# Substitutions in a minibinder against a putative acetyltransferase

The starting design is a 91-residue minibinder modelled against a putative acetyltransferase from Hyphomicrobiales. All structures and binding effects described here are predictions, not measurements.

Target sequence: MTTLTVSTSIDRETAQLIGDGLNAYNYETAGPHNEQDLWIVARDEDGSLAGGLKGSSEYSWLFVEWLWISSKHRNRGLGAQLLGKAEEVARQRGCVGVHLDSYTFQAPEFYKRLGYEEFGRIDDYPAGHSRVWLKKRL

Starting design: MRRLVRVRLSPEDREVIEEFYEYLRNSRRPATDEEFEEFLGEVSEEARRVLRAFYDVFKEGEFLNSRSGDPALIMLALILSLPELVAPVDE

Structure prediction before any mutation:
Amino acid sequence: MTTLTVSTSIDRETAQLIGDGLNAYNYETAGPHNEQDLWIVARDEDGSLAGGLKGSSEYSWLFVEWLWISSKHRNRGLGAQLLGKAEEVARQRGCVGVHLDSYTFQAPEFYKRLGYEEFGRIDDYPAGHSRVWLKKRL
Amino acid sequence: MRRLVRVRLSPEDREVIEEFYEYLRNSRRPATDEEFEEFLGEVSEEARRVLRAFYDVFKEGEFLNSRSGDPALIMLALILSLPELVAPVDE
């Protein structure tokens, strides 16, 4: 009989065994994921930080983890410049697409204006807001 | 009057920052103001001034997307990726 144990934590050895099994299955099924980090940083001429983008690519898709714009550069095209550069790097890496999520209190419409397509949404995530998942094929 | 200061973080300061970043990453909640101030007490005075200035700027910016809503976590990730920090500091 299989026993199920519920916990808020787990020992490192058990966690590693589970992860190793999944990684082995994934590798055999789909090959290496080829994870590569991506950082893009925008600075003004005086060297001050204007904005930044963090992502990672794996399995031929770039995930944009976050995109931040300083208040000074809000609504001045810097977001599109950073995202466009990320898409260029993704193409150079051989990625077929880019994906991300944006809450409705952030900026899903910004991405839609740049050709991203909503493919998922969860309402009340948090209450009164939604979480929106978006993608764009390159 | 604000000035721009340029700082290269020492290896010692980077280690402290990396430890706090890992702490926040594992905590699954935003840093409290008390936690951030305690962290600032563990780095050099030069690093503290720049980190505080970055945090103030970062809090007033906007995220077009982010899996984490914690500005301290994202700021630290960005700072750790930069060879040199440039920040406005009040004098």
């Amino acid at each position: 009989m299989t026993t199920l144990t519920v916990s808020t934590s787990i020992d490192r050895e058990t966690a590693q065994l589970i992860g190793d099994g999944l990684n082995a299955y994934n590798y055999e099924t789909a090959g290496p994921h080829n994870e590569q980090d991506l950082w893009i940083v925008a600075r003004d001429e005086d060297g001050s930080l204007a904005g930044g983008l963090k992502g990672s690519s794996e399995y031929s898709w770039l995930f944009v983890e976050w995109l931040w714009i300083s208040s000074k550069h809000r609504n001045r095209g810097l977001g599109a410049q950073l995202l466009g550069k990320a898409e260029e790097v993704a193409r150079q890496r051989g990625c077929v697409g880019v994906h991300l999520d944006s809450y409705t209190f952030q900026a899903p419409e910004f991405y839609k204006r740049l050709g991203y397509e909503e493919f998922g949404r969860i309402d009340d995530y948090p209450a009164g807001h939604s979480r929106v998942w978006l993608k764009k094929r390159l | 009057m604000r000035r721009l200061v340029r700082v290269r973080l020492s290896p010692e300061d980077r280690e402290v920052i990396e430890e706090f970043y890992e702490y926040l990453r594992n905590s699954r909640r935003p840093a409290t103001d008390e936690e951030f101030e305690e962290f600032l007490g563990e780095v050099s005075e030069e690093a503290r001034r720049v980190l505080r200035a970055f945090y103030d700027v970062f809090k007033e910016g906007e995220f077009l997307n982010s899996r984490s809503g914690d500005p301290a976590l994202i700021m630290l990730a960005l700072i750790l990726s930069l060879p040199e920090l440039v920040a406005p500091v009040d004098e």

The binder's second strand pairs backbone to backbone with target Leu67 and Ile69. From this strand, Leu64 reaches a hydrophobic patch, Asn65 hydrogen-bonds to the target backbone, and Glu62 forms a salt bridge with target Arg74. The binder's third helix covers target Leu49 and Trp68, and its fourth lies against target Trp39 and Trp66.

Each trial modifies the reference, the best design so far, and is compared with it.

## Trial 1: p.Ser66Met/p.Ser81Tyr

With these substitutions, the binder is predicted to grip the target about as well as the starting reference. Met66 keeps the backbone hydrogen bond to target Gln106 and adds packing against target Trp66. Tyr81, however, only grazes target Trp39, where serine sat closely. Gain and loss may cancel, and the reference stays.

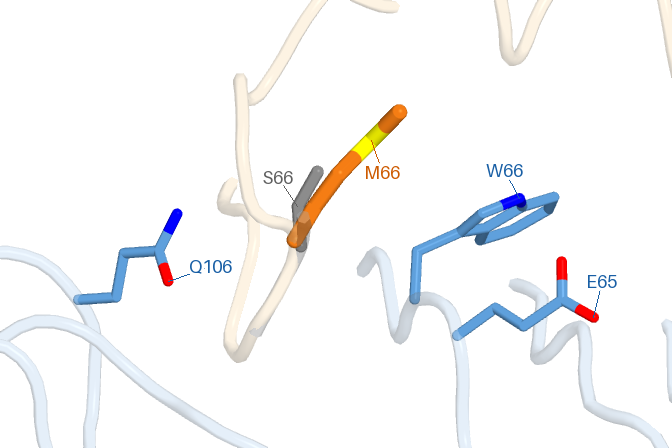
Binder p.Ser66Met, with the old side chain gray, the new one orange, and target Glu65, Trp66 and Gln106 blue. Here and below, any dashes link polar atoms that lie close in one sampled model; a bond that most other predictions lack is treated as absent in the text.

## Trial 2: p.Leu4Lys/p.Leu64Gln

Against the target, this form is computed to perform worse than the reference. It cannot be placed reliably, so its contacts are unknown. In the reference, Leu4 touches target Asp46, while Leu64 nestles among target Leu67, Ile69, Ala107, Phe110 and Tyr111. Burying a polar amide in that oily patch is a plausible cost, although Lys4 may contribute.

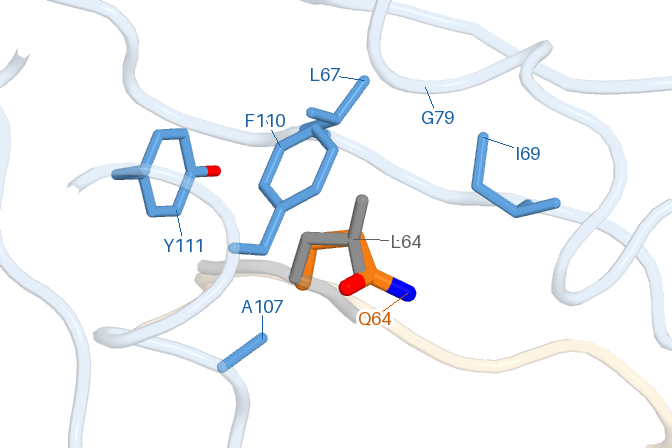
Binder p.Leu64Gln with target Leu67, Ile69, Ala107, Phe110 and Tyr111.

## Trial 3: p.Asn65Trp/p.Glu84Arg

In the model, this change seems to hurt, and no dependable binding arrangement emerges. Binder Glu84 has no stable contact to lose, but Asn65 hydrogen-bonds to target Tyr111 and the backbone of target Val64, Glu65, Leu67 and Asp101. A bulky indole probably cannot fit there or reproduce that network.

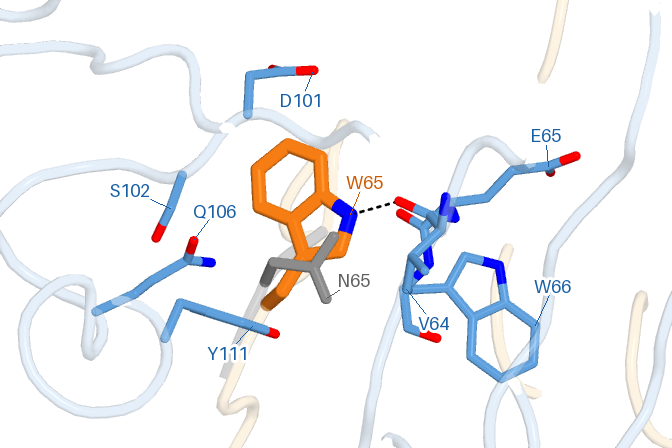
Binder p.Asn65Trp with target Val64, Glu65, Asp101 and Tyr111.

## Trial 4: p.Gly61Phe/p.Glu62Met

The prediction for this pair: essentially no change in binding. Where glycine hardly reached the target, Phe61 lies against target Leu49, Gly51, Trp68, Ile69 and Ser70. Met62 preserves the strand pairing but gives up the salt bridge to target Arg74, and backbone hydrogen bonds to target Trp68 and Ala107 also disappear. The new packing may merely offset these losses, and neither substitution is kept.

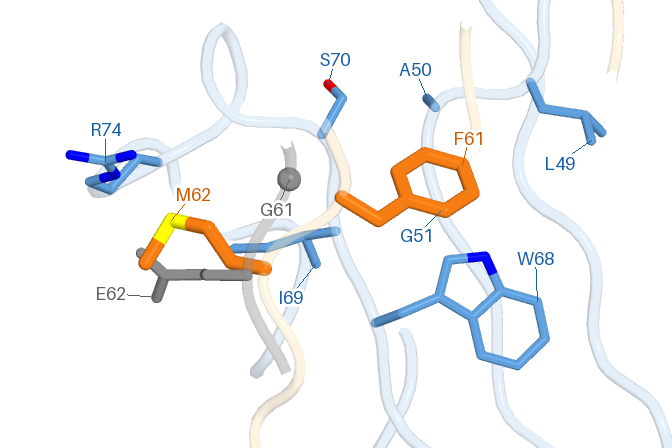
Binder p.Gly61Phe/p.Glu62Met with target Leu49, Trp68, Ile69 and Arg74.

## Trial 5: p.Phe58Gln/p.Ala77Val

With these substitutions applied, binding is expected to be reduced, and the binder's placement becomes uncertain. In the reference, Phe58 covers target Leu49 and Trp68, and Ala77 meets target Trp39. Glutamine may be too polar to replace the ring, though its effect cannot be separated from that of Val77.

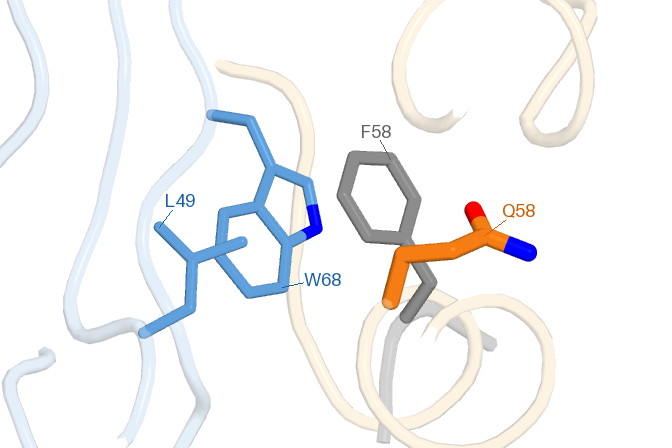
Binder p.Phe58Gln with target Leu49 and Trp68.

## Trial 6: p.Asn65Ser/p.Glu84Tyr

With this pair, the binder's modelled grip is about the same, so the reference stands. Ser65 loses much of asparagine's network but retains the pairing with target Leu67 and a hydrogen bond to the backbone of target Asp101. Tyr84 only brushes target Arg43. A small polar residue thus appears tolerable at binder position 65.

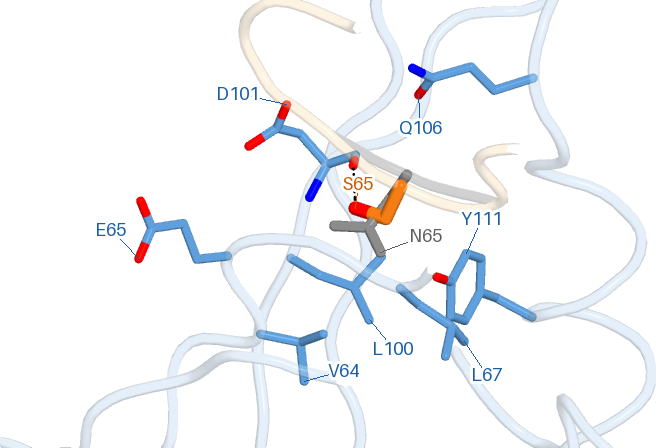
Binder p.Asn65Ser with target Leu67, Asp101 and Tyr111.

## Trial 7: p.Tyr21Leu/p.Glu42Gln

This form is predicted to perform on a par with the reference and is not kept. The positions lie in the binder's first and second helices, and neither holds a steady target contact before or after, which fits the outcome.

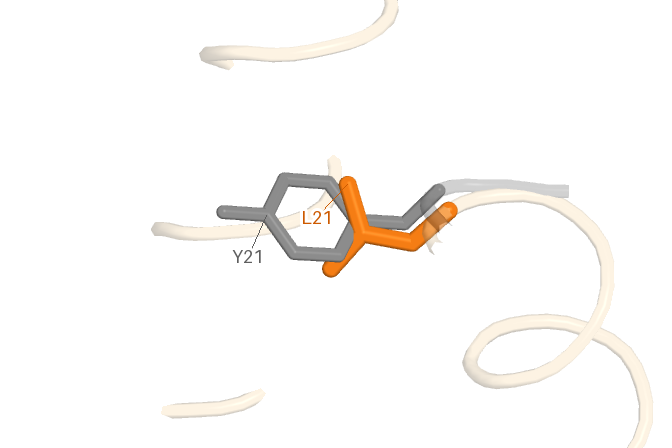
Binder p.Tyr21Leu, with no target residue near enough to draw.

## Trial 8: p.Ala77Ser/p.Ser81Val

This change seems to help predicted binding, and the design becomes the reference. Both fourth-helix positions rest against target Trp39 before and after, so the contacts do not explain the gain. Valine may offer the indole a better nonpolar surface, but neither substitution is tested alone.

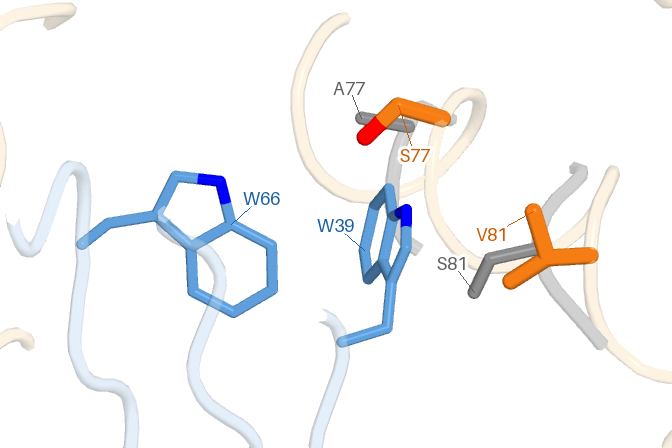
Binder p.Ala77Ser/p.Ser81Val with target Trp39 and Trp66.

## Trial 9: p.Phe54Gln/p.Phe63Val

The computed result: a better binder, carried forward as the reference. Both positions lose contact, as Gln54 only skims target Leu49 and Val63 gives up phenylalanine's packing against target Trp66 and Trp68. Meanwhile binder Leu78 trades target Trp39 for Trp66, and binder Leu82 reaches target Leu49. Removing the rings may let neighbouring residues settle more favorably.

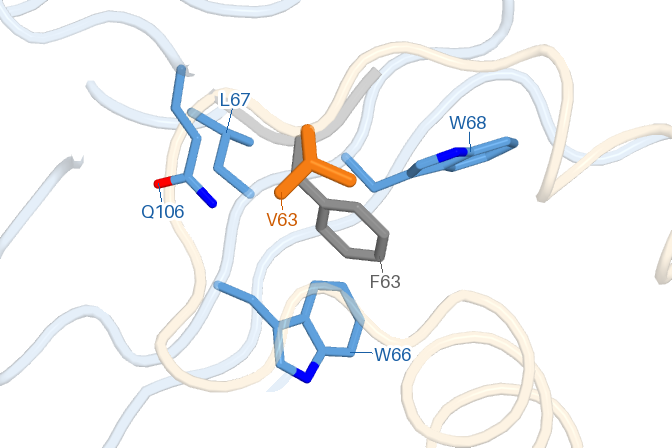
Binder p.Phe63Val with target Trp66, Leu67, Trp68 and Gln106.

## Trial 10: p.Gly69Phe/p.Leu78Phe

With this pair applied, predicted binding is sharply reduced. Phe69 adds loop contacts with target Phe105 and Gln106, while Phe78 leaves target Trp66 for Val41, Leu49, Gly52 and Trp68. More contact need not mean a better fit: the loop may need glycine's flexibility, or the ring at position 78 may crowd the interface.

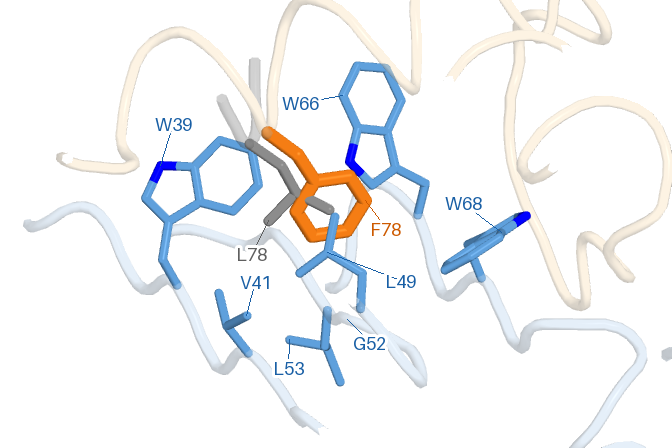
Binder p.Leu78Phe with target Val41, Leu49, Gly52, Trp66 and Trp68.

## Trial 11: p.Asn65Leu/p.Glu84Leu

With these substitutions, the binder is predicted to grip less well. Leu84, like the glutamate before it, scarcely reaches target Arg43. Leu65 fills asparagine's site and keeps the pairing with target Leu67, but its side chain cannot hydrogen-bond. Given that serine is tolerated, polarity probably matters more here than filling space.

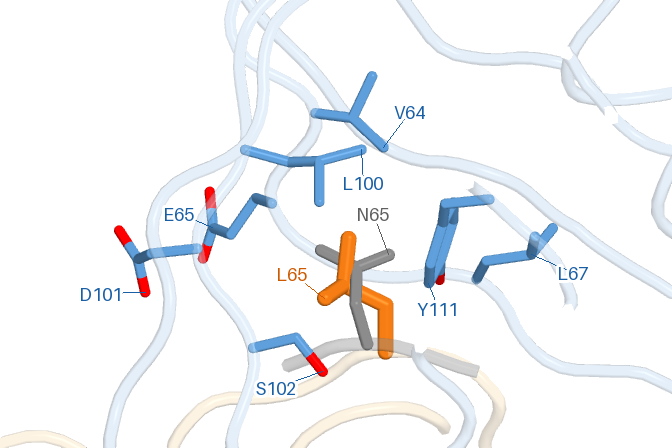
Binder p.Asn65Leu with target Val64, Leu67, Asp101 and Tyr111.

## Trial 12: p.Tyr21Trp/p.Gly61Gln

This form performs far worse than the reference in the model and has no trustworthy placement. In the current reference, Tyr21 hydrogen-bonds to target Lys54, and Gly61 lies lightly against target Trp68 through Ser71. Both positions tolerate other replacements in an earlier reference, so the cause is unclear and may depend on these particular side chains or their altered surroundings.

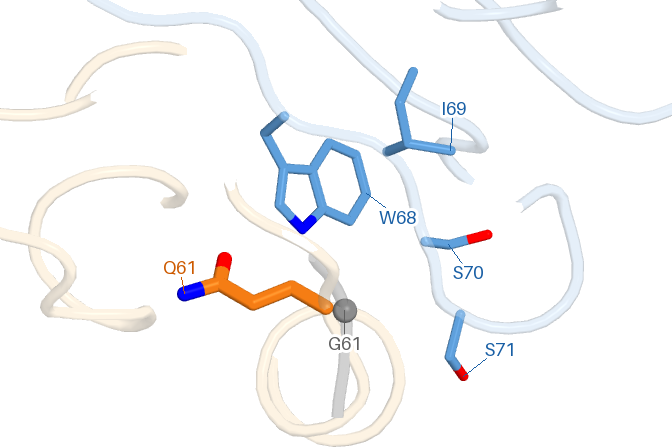
Binder p.Gly61Gln with target Trp68, Ile69, Ser70 and Ser71.

## Trial 13: p.Phe58Met/p.Val81Ser

This change appears to hurt modelled binding. Met58 holds on to target Trp68 but loses phenylalanine's contact with target Leu49, while the restored Ser81 still meets target Trp39. Less nonpolar coverage at either site could be responsible.

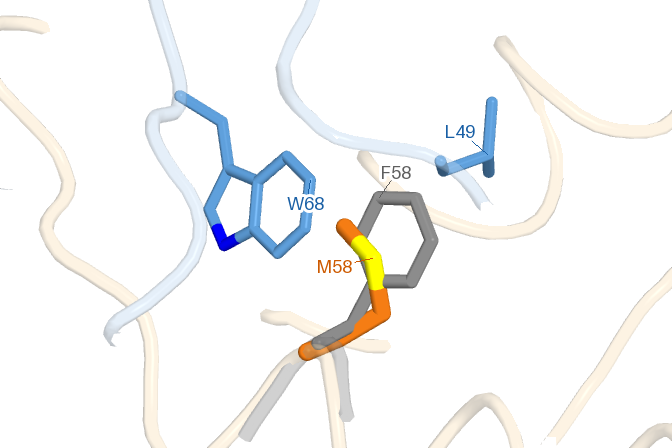
Binder p.Phe58Met with target Leu49 and Trp68.

## Trial 14: p.Gly69Ala/p.Ser77Ala

The prediction here: a worse binder. Ala69, like glycine, makes no lasting contact, and Ala77 sits more firmly against target Trp39 than serine does. Elsewhere, binder Val57, Phe58 and Glu62 lose packing against target Trp68, Leu49 and Arg74, respectively. Replacing the loop glycine may shift the binder, though the reversion at position 77 could also matter.

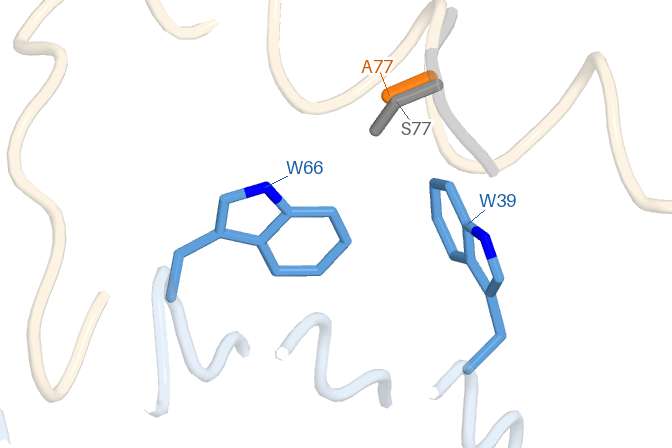
Binder p.Ser77Ala with target Trp39 and Trp66.

## Trial 15: p.Phe58Val/p.Arg67Val

With this pair applied, binding is expected to be maintained, and the reference is unchanged. Val58 keeps contact with target Trp68 but not Leu49. Val67 removes a positive charge near target Arg131 and gains a backbone hydrogen bond to target Tyr103. Relief of repulsion may balance the lost packing.

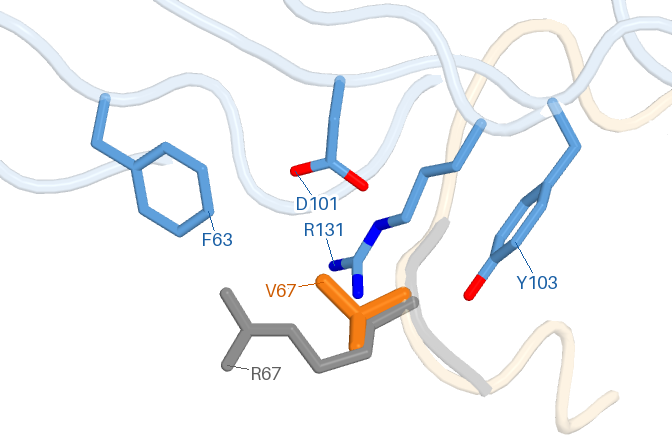
Binder p.Arg67Val with target Phe63, Asp101, Tyr103 and Arg131.

## Trial 16: p.Ala72Val/p.Met75Phe

With these substitutions, the binder is predicted to grip better and becomes the reference. Neither fourth-helix position steadily touches the target before or after, so the effect is probably indirect. Binder Ser66 gains a hydrogen bond to target Gln106, and binder Arg67 now lies against target Phe63 and pairs with the backbone of target Glu65. Binder Val57 and Phe58 lose some packing.

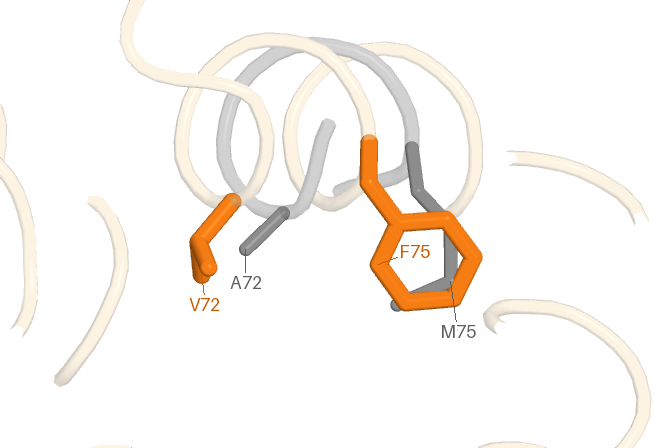
Binder p.Ala72Val/p.Met75Phe, with no target residue near enough to draw.

## The final design and what the target wants

The best design carries p.Phe54Gln/p.Phe63Val/p.Ala72Val/p.Met75Phe/p.Ala77Ser/p.Ser81Val. It is predicted to bind far better than the start, with a confidently modelled interface.

Final sequence: MRRLVRVRLSPEDREVIEEFYEYLRNSRRPATDEEFEEFLGEVSEEARRVLRAQYDVFKEGEVLNSRSGDPVLIFLSLILVLPELVAPVDE

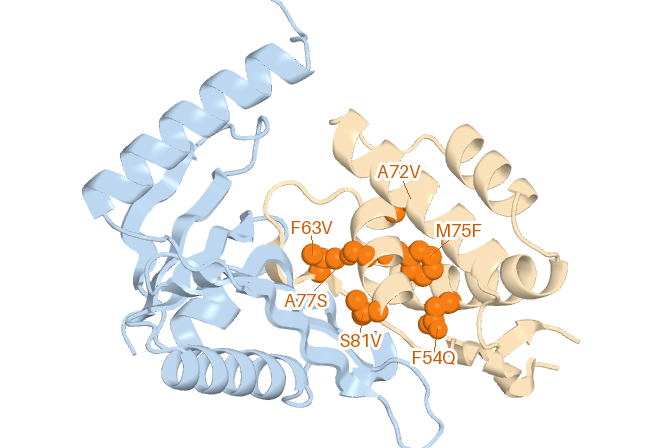
The final complex, with the target pale blue, the binder pale orange, and side chains that differ from the start as orange spheres.

The predictions favor a binder strand paired along target Glu65, Leu67 and Ile69. On it, position 64 suits a hydrophobic leucine facing target Phe110 and Tyr111, and position 65 a compact hydrogen-bonding residue such as asparagine or serine. The salt bridge from binder Glu62 appears replaceable when packing is added nearby.

Around the strand, they favor a nonpolar residue at binder position 58 against target Trp68, and modest side chains (binder Ile74, Ser77, Leu78 and Val81) over target Trp39 and Trp66. Larger hydrophobic residues at binder positions 72 and 75 seem to help as a pair, without steady contact of their own.

Because the substitutions come in pairs, individual preferences remain inferences. With that caution, the predictions disfavor glutamine at binder positions 58 and 64, large nonpolar residues at 65, phenylalanine at 78, replacement of Gly69, and Trp21 combined with Gln61.